# Mutating a minibinder against a bacterial GntR family regulator

An arginine on a loop stands out in the binding site of this target, a bacterial GntR family transcriptional regulator. Two threonines follow it, and nearby helices offer another arginine and a partly hydrophobic surface.

Target sequence: MSWEIKGDRPVYAQLVEIIGQKIIKNEFPPDSKLPSVRDLAAMAEVNPNTMQKALVELETEGLISSVRTTGKYVTNDVDLIENYKRKLAVKELGAFVRKMKDLGFQVEEIKQLVDKEINDGNSFRN

Starting binder sequence: SNMGPKGKKYYEKLKNKEKVSKEEFRKFLDDVAEEEGFTEKEKEYLKEIMFELAEEQGLDLQEFAILLYERPDDVLDDFYEKAYEKELKEEQ

Here is the predicted structure of the unmutated complex.
């Protein structure tokens, strides 16, 4: 699967988001070994130094850890992964709400639009 | 994954030696650097960092060259981590 890197933001920040989402989606499962820096860089078509910078950010977030001469691993702390997923959701919602207010929507209008989109796209969640 | 033809060539010279000198090891690292397409700065880091990693692992230079040739992804992951750390210190 190719990685979509856009030109409007720093490459390493986009890599943090892409890899973080792969962890949330279980494409890189808890406690699993990540591909090497070279392999990840090749998959993303980026410089290994840029990939290393992104991996340092993910390690700071606690999503991965490094083991000398063994590799880098996804955390086995599934609650931490769920908290990270929730943080991303809140960030997306905040940006959405702010954009809607900038366009002039009132809070109740925003709620009604969200309810409509959820109901039109799907009747229920499991 | 494996090293390329240049790394393999010098590795085979080192493989059967009883002892590998620092100069012989540096020449091996030159082959590694060319195979990986390293910049001049990365070449400098490579020579410094690989001696550090060998010492951390308690390996002599022959043993470490074998490790690097046979498990390049694992060793190079450690290299990129240390190289990034050195870059951050130089930016201060």
């Amino acid at each position: 699967m190719s990685w979509e890197i856009k030109g409007d933001r720093p490459v390493y920040a986009q890599l943090v988001e892409i890899i973080g989402q792969k962890i949330i989606k279980n494409e890189f499962p808890p406690d699993s070994k990540l591909p090497s820096v070279r392999d990840l860089a090749a998959m993303a078509e980026v410089n290994p130094n840029t990939m290393q910078k992104a991996l340092v950010e993910l390690e700071t977030e606690g999503l991965i850890s490094s083991v000398r001469t063994t590799g880098k691993y996804v955390t086995n702390d599934v609650d931490l992964i769920e908290n990270y997923k929730r943080k991303l959701a809140v960030k997306e919602l905040g940006a959405f709400v702010r954009k809607m207010k900038d366009l002039g929507f009132q809070v109740e209008e925003i709620k009604q639009l969200v309810d409509k989109e959820i109901n039109d796209g799907n009747s229920f969640r499991n | 994954s494996n090293m390329g033809p240049k790394g393999k060539k010098y590795y085979e010279k080192l493989k059967n030696k009883e002892k590998v000198s620092k100069e012989e090891f540096r020449k091996f690292l030159d082959d590694v650097a060319e195979e990986e397409g390293f910049t001049e700065k990365e070449k400098e880091y490579l020579k410094e960092i690989m001696f550090e990693l060998a010492e951390e692992q308690g390996l002599d230079l022959q043993e470490f060259a074998i490790l690097l040739y046979e498990r390049p992804d694992d060793v190079l992951d450690d290299f990129y981590e240390k190289a990034y750390e050195k870059e951050l210190k130089e930016e201060q």

All structures and binding changes here are computational predictions, and none has been checked by experiment. Each mutant is built on and compared with the reference, the best design so far. Mutated residues always belong to the binder, and their contact partners to the target.

## 1. Positions 56, 84 and 87

Glu56 to Asp shortens a salt-bridge partner of target Arg68. Tyr84 to Leu removes a ring lying against Gln52, Lys53 and Val56, and Glu87 to Val alters a residue that grazes Asn49. Predicted affinity decreases sharply, and no reliable complex emerges. Shorter reach toward Arg68 and loss of the ring are both plausible causes.

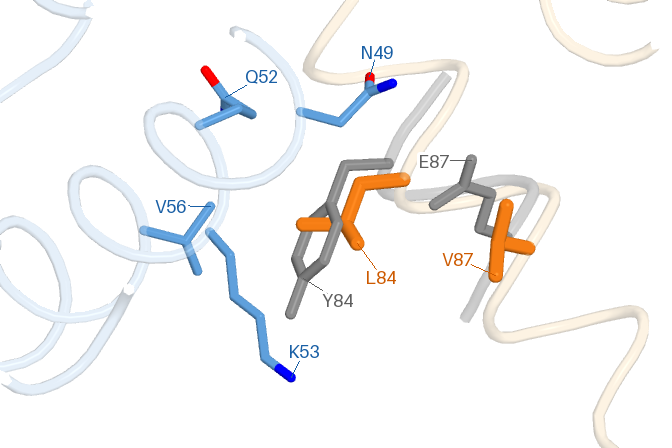
Tyr84 to Leu and Glu87 to Val near Asn49, Gln52, Lys53 and Val56, with old side chains gray, new ones orange and target residues blue. Each close-up shows one of several predicted models, with close polar atoms joined by dashes; some don't hold up in repeat predictions, and the text doesn't count them.

## 2. Positions 1, 36 and 74

This mutant combines Ser1 to Pro, Glu36 to Met and Asp74 to Phe. Ser1 brushes target Arg38, Glu36 forms a salt bridge with it, and Asp74 pairs with Lys33 beside Thr69. The set is predicted to be very harmful, leaving the binding mode uncertain. A bulky ring may fit poorly in the polar surroundings of position 74.

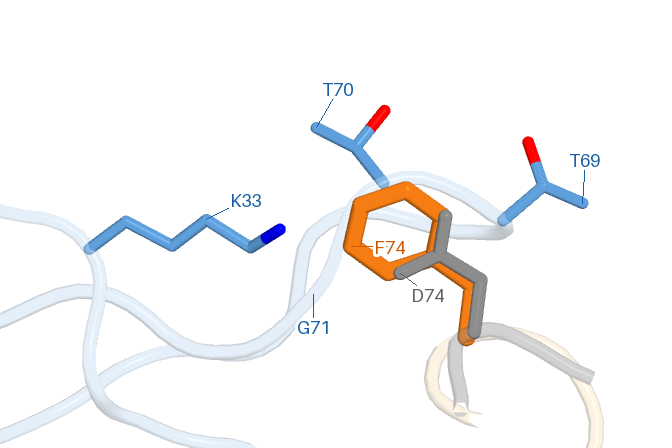
Asp74 to Phe with target Lys33, Thr69, Thr70 and Gly71.

## 3. Positions 74 and 87

Asp74 to Trp replaces the partner of target Lys33, while Glu87 to Asp shortens a residue barely reaching Asn49. The mutant is predicted to bind far worse and cannot be placed reliably. Since Glu87 is peripheral, the large indole is the likelier cause.

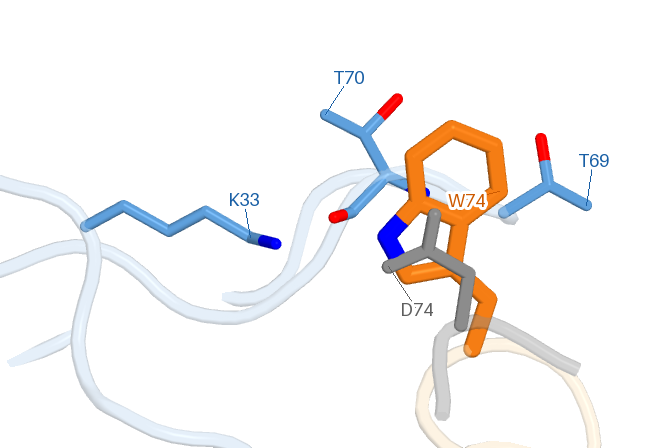
Asp74 to Trp with target Lys33, Thr69 and Thr70.

## 4. Positions 36 and 74

Glu36 to Gln and Asp74 to Tyr neutralize the acids paired with target Arg38 and Lys33, respectively. Predicted affinity decreases greatly, with no trustworthy pose. Every aromatic residue tried at 74 accompanies this result, suggesting too little room there.

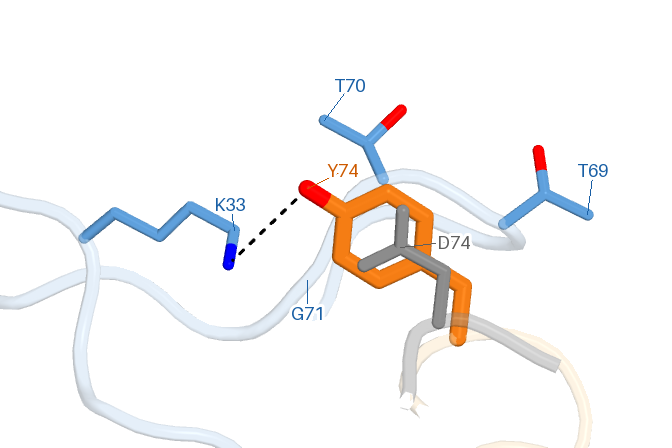
Asp74 to Tyr with target Lys33, Thr69, Thr70 and Gly71.

## 5. Positions 42 and 73

Glu42 to Asp shortens a side chain hydrogen-bonded to target Asn49. Asp73 to Ser removes an acid that touches Ser36 and pairs with Arg38, close to the like-charged Asp39. Together they are predicted to be very harmful, and the pose is unresolved. Losing either polar link could outweigh any relief of repulsion.

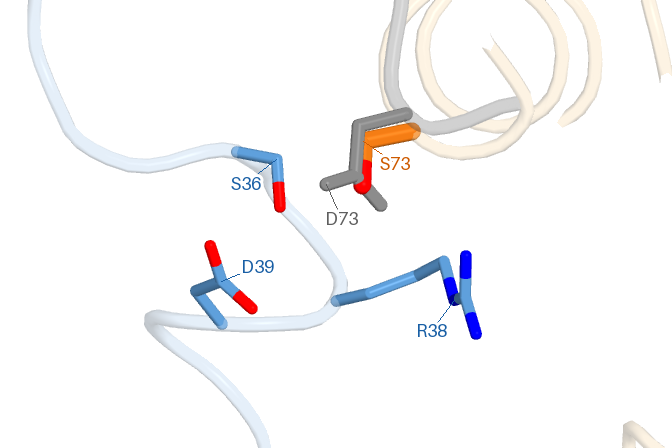
Asp73 to Ser with target Ser36, Arg38 and Asp39.

## 6. Positions 53 and 56

Leu53 to His and Glu56 to Trp alter helix 3, where the leucine rests against target Arg68 and the glutamate pairs with its charge. The mutant is predicted to bind much worse, without a dependable pose. The rings may crowd the arginine while depriving it of an acidic partner.

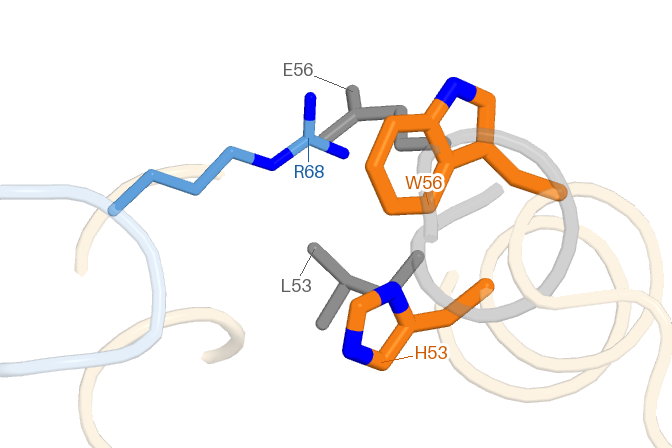
Glu56 to Trp and Leu53 to His with target Arg68.

## 7. Positions 76 and 81

Leu76 to Asp puts a charge where the binder packs against target Arg38. Glu81 to Thr removes an acid paired with Arg68 but close to Glu59. A large decrease in affinity is predicted, and no convincing complex forms. Lost hydrophobic packing at 76 may matter, although the two effects cannot be separated.

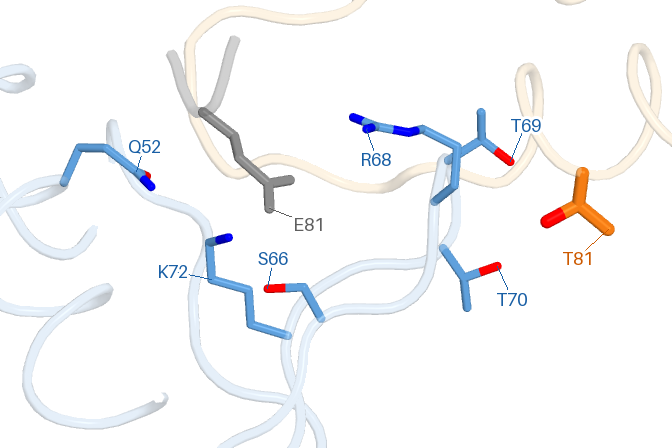
Glu81 to Thr, laid onto the reference pose, with target Gln52, Ser66, Arg68, Thr69, Thr70 and Lys72.

## 8. Positions 56 and 84

Glu56 to Asn removes a charge facing target Arg68, and Tyr84 to Leu shrinks the side chain covering Gln52, Lys53 and Val56. The pair is predicted to be very harmful, with no reliable pose. As in mutant 1, position 56 loses reach and position 84 its ring, so either could be responsible.

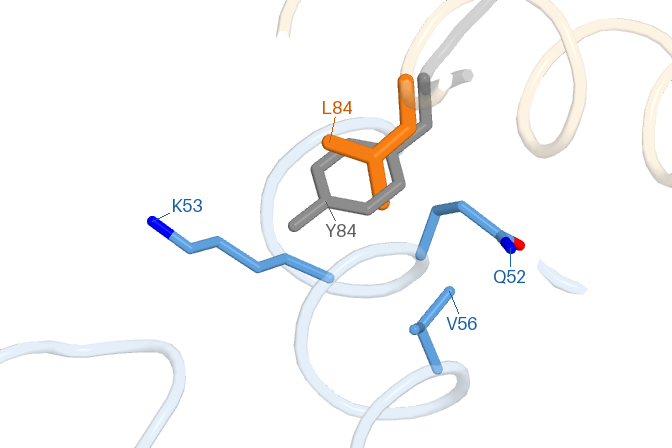
Tyr84 to Leu with target Gln52, Lys53 and Val56.

## 9. Positions 57, 72 and 81

Gln57 to Glu alters a contact with target Thr69, and Pro72 to Phe a glancing one with Arg38. Glu81 to Arg reverses a charge paired with Arg68 and close to Glu59. Predicted affinity increases, and this mutant becomes the reference.

Glu57 stays against Thr69 and adds a salt bridge to Arg68, while Phe72 remains marginal. Arg81 packs on Gln52 and pairs with Glu59, turning repulsion into attraction. Elsewhere, binder Leu67 reaches Thr69, and Asp78 loses its salt bridge to Arg68. Better charge matching may contribute, but no mutation is tested alone.

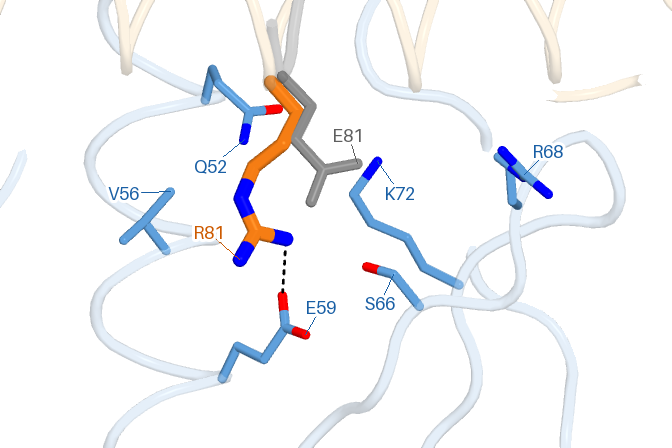
Glu81 to Arg with target Gln52, Val56, Glu59, Ser66, Arg68 and Lys72.

## 10. Positions 7 and 59

Gly7 to Ala in helix 1 and Leu59 to Lys in a loop change residues with no steady target contact. The mutant is predicted to bind better and replaces the reference. Neither new residue engages the target, so contacts do not explain the gain; alanine may stabilize its helix.

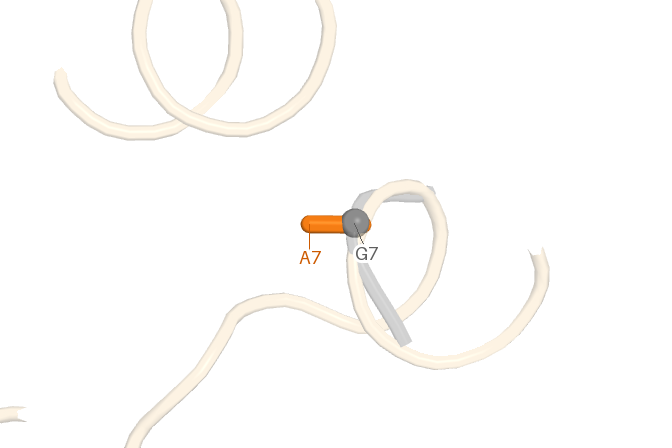
Gly7 to Ala, with no target residue close enough to draw.

## 11. Positions 62 and 82

Gln62 to Arg in helix 4 and Lys82 to Tyr in helix 5 involve residues that make no lasting contact in the reference. The pair is predicted to be helpful and is carried forward.

Neither new side chain holds a contact, but others shift. Binder Glu52 takes over from Glu57 in pairing with target Arg68, Leu53 reaches Thr69, and Arg71 hydrogen-bonds to Thr70. The benefit may come indirectly, from how the binder sits against this loop.

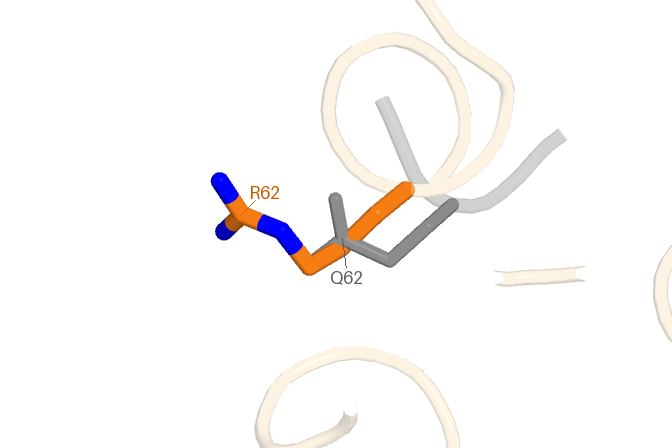
Gln62 to Arg, with no target residue close enough to draw.

## 12. Positions 81 and 84

Arg81 to Tyr replaces a residue touching target Gln52 and paired with Glu59, while Tyr84 to Leu alters the contact with Gln52, Lys53 and Val56. Predicted affinity decreases. Tyr81 packs on Gln52 and Val56 without the salt bridge, and Leu84 keeps the same partners. Leucine may cover them less fully, although the change at 81 could also contribute.

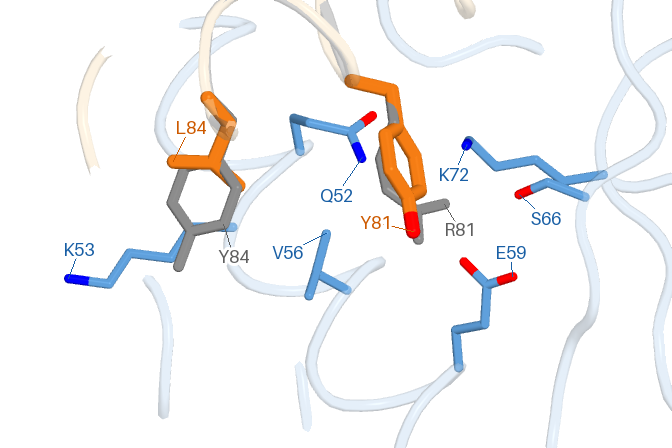
Arg81 to Tyr and Tyr84 to Leu with target Gln52, Lys53, Val56, Glu59, Ser66 and Lys72.

## 13. Positions 53 and 73

Leu53 to Trp enlarges a residue against target Arg68 and Thr69, and Asp73 to Trp replaces a salt-bridge partner of Arg38. The mutant is predicted to bind far worse, and its placement is uncertain. Crowding at either site or the lost charge pair could explain this.

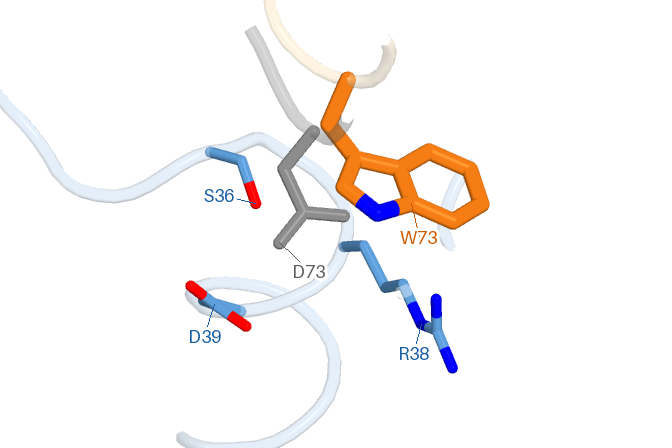
Asp73 to Trp with target Ser36, Arg38 and Asp39.

## 14. Positions 71, 74 and 81

Arg71 to Asn shortens a residue hydrogen-bonded to target Thr70 and the Thr69 backbone. Asp74 to Asn and Arg81 to Glu change the partners of Lys33 and Glu59. The combination is predicted to be harmless, and the reference stays.

Asn71 only grazes Thr69, but Asn74 hydrogen-bonds to Lys33 and the Thr70 backbone. Glu81, again near Glu59, pairs with Lys72, which binder Asp77 releases. New bonds may offset lost ones, and position 74 apparently needs compactness and polarity more than charge.

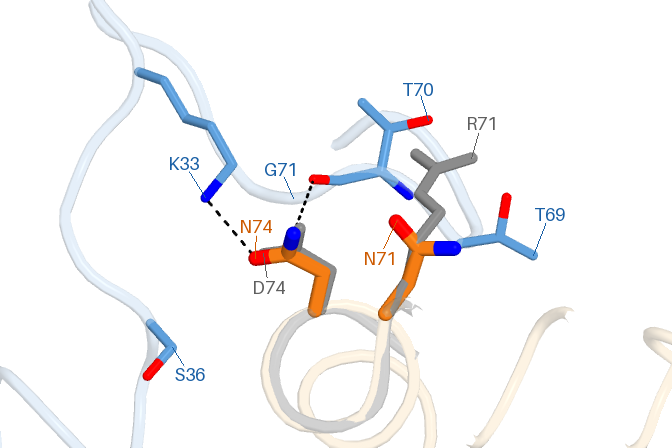
Asp74 to Asn and Arg71 to Asn with target Lys33, Ser36, Thr69, Thr70 and Gly71.

## 15. Positions 42 and 78

Glu42 to Leu removes a hydrogen-bond partner of target Asn49. Asp78 to Arg reverses the charge of a residue touching Arg68 and bonded to the Thr69 backbone. Predicted affinity decreases steeply.

Both hydrogen bonds vanish: Leu42 merely packs on Asn49, and Arg78 lies against the like-charged Arg68. Binder Glu52 and Leu53 also lose hold of that loop, suggesting that repulsion disturbs the surrounding interface.

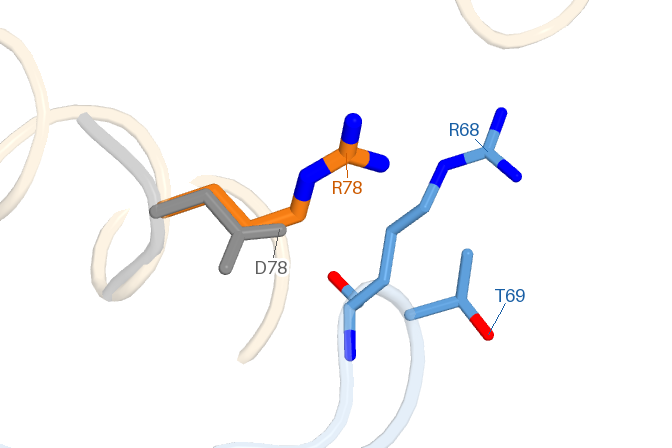
Asp78 to Arg with target Arg68 and Thr69.

## 16. Positions 49, 78 and 80

Ile49 to Phe and Asp78 to Glu enlarge residues that respectively graze and pack on target Arg68. Tyr80 to Leu removes a ring spanning Val37, Arg38, Pro48 and Gln52. The set is predicted to be very harmful.

Phe49 stays marginal, and Glu78 trades the Thr69 backbone bond for a salt bridge to Arg68, which binder Glu52 releases. Leu80 no longer reaches Arg38 or Pro48, making lost coverage a likely cause.

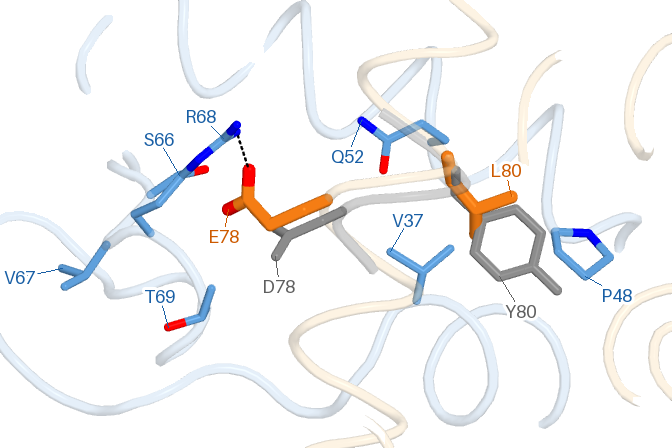
Tyr80 to Leu and Asp78 to Glu with target Val37, Pro48, Gln52, Ser66, Val67, Arg68 and Thr69.

## 17. Positions 36, 72 and 78

Glu36 to Gln and Phe72 to Tyr alter a salt bridge and a faint contact with target Arg38, while Asp78 to Glu lengthens the acid beside Arg68 and Thr69. Predicted affinity is essentially unchanged, so the reference is kept.

Gln36 packs on Arg38, and Tyr72 still just brushes it. Glu78 pairs with Arg68 and keeps the Thr69 backbone bond, though binder Glu57, Leu67 and Val75 leave Thr69. Its tolerance here further implicates Tyr80 to Leu in mutant 16.

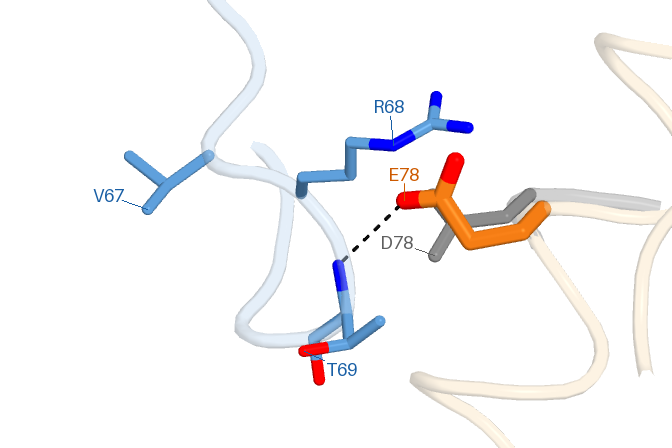
Asp78 to Glu with target Val67, Arg68 and Thr69.

## 18. Positions 56 and 84

Glu56 to Arg reverses a charge paired with target Arg68, and Tyr84 to Ile replaces the ring over Gln52, Lys53 and Val56. The mutant is predicted to bind much worse.

Arg56 sits against Arg68, which also loses its salt bridge to binder Glu52. Ile84 touches Asn49 and Gln52 but leaves Lys53 and Val56. Repulsion and reduced packing probably both contribute.

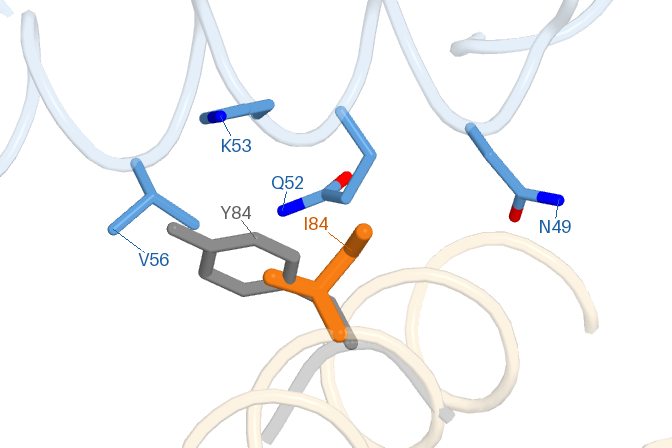
Tyr84 to Ile with target Asn49, Gln52, Lys53 and Val56.

## 19. Positions 36 and 57

Glu36 to Gln neutralizes a partner of target Arg38, and Glu57 to Gln restores the original residue against Thr69. The pair is predicted to be harmless and is not adopted. Gln36 barely reaches Arg38, while Gln57 keeps its packing. Neither charge seems essential, perhaps because other binder acids already serve Arg38 and Arg68.

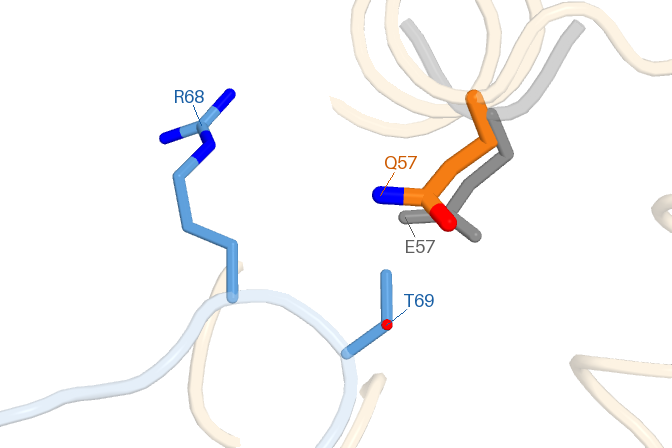
Glu57 to Gln with target Arg68 and Thr69.

## What the predictions favor at this site

The best design is mutant 11, which has a confidently modelled interface and is predicted to bind far better than the start. It carries Gly7 to Ala, Gln57 to Glu, Leu59 to Lys, Gln62 to Arg, Pro72 to Phe, Glu81 to Arg and Lys82 to Tyr.

Final binder sequence: SNMGPKAKKYYEKLKNKEKVSKEEFRKFLDDVAEEEGFTEKEKEYLKEIMFELAEEEGKDLREFAILLYERFDDVLDDFYRYAYEKELKEEQ

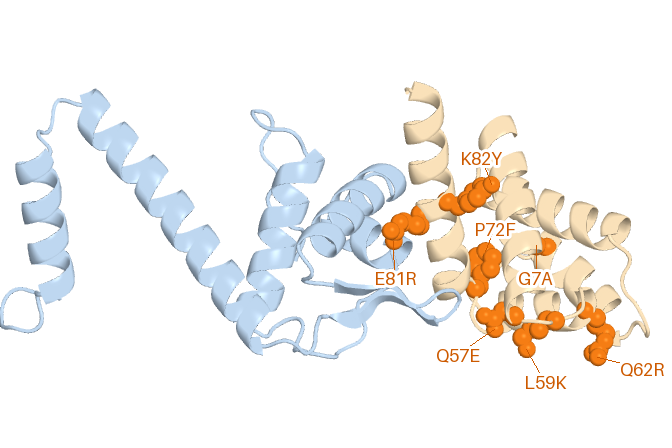
The final complex, with the target pale blue, the binder pale orange and side chains that differ from the start as orange spheres.

Because mutations come in groups, preferences at single positions are inferences. Around target Arg68 and Thr69, the predictions favor acids and aliphatic packing: binder Glu52, Glu56, Leu53 and either Asp or Glu at 78. Near target Arg38 they favor Asp73 and Leu76, and at Lys33 a compact polar residue, Asp or Asn, at 74. Binder Tyr80 and Tyr84 provide broad coverage of the helical surface around target Val37, Pro48, Gln52 and Val56, while Glu42 bonds to Asn49 and Asp77 to the Val37 backbone.

Binder positions 36, 57, 71, 72 and 81 appear more flexible, with 81 able to pair with either target Glu59 or Lys72. Changes away from the interface can also raise predicted affinity. The predictions argue against positive charge at 56 or 78, rings at 53, 56, 73 or 74, shortening Glu56, and replacing Tyr80 or Tyr84 with smaller aliphatic residues.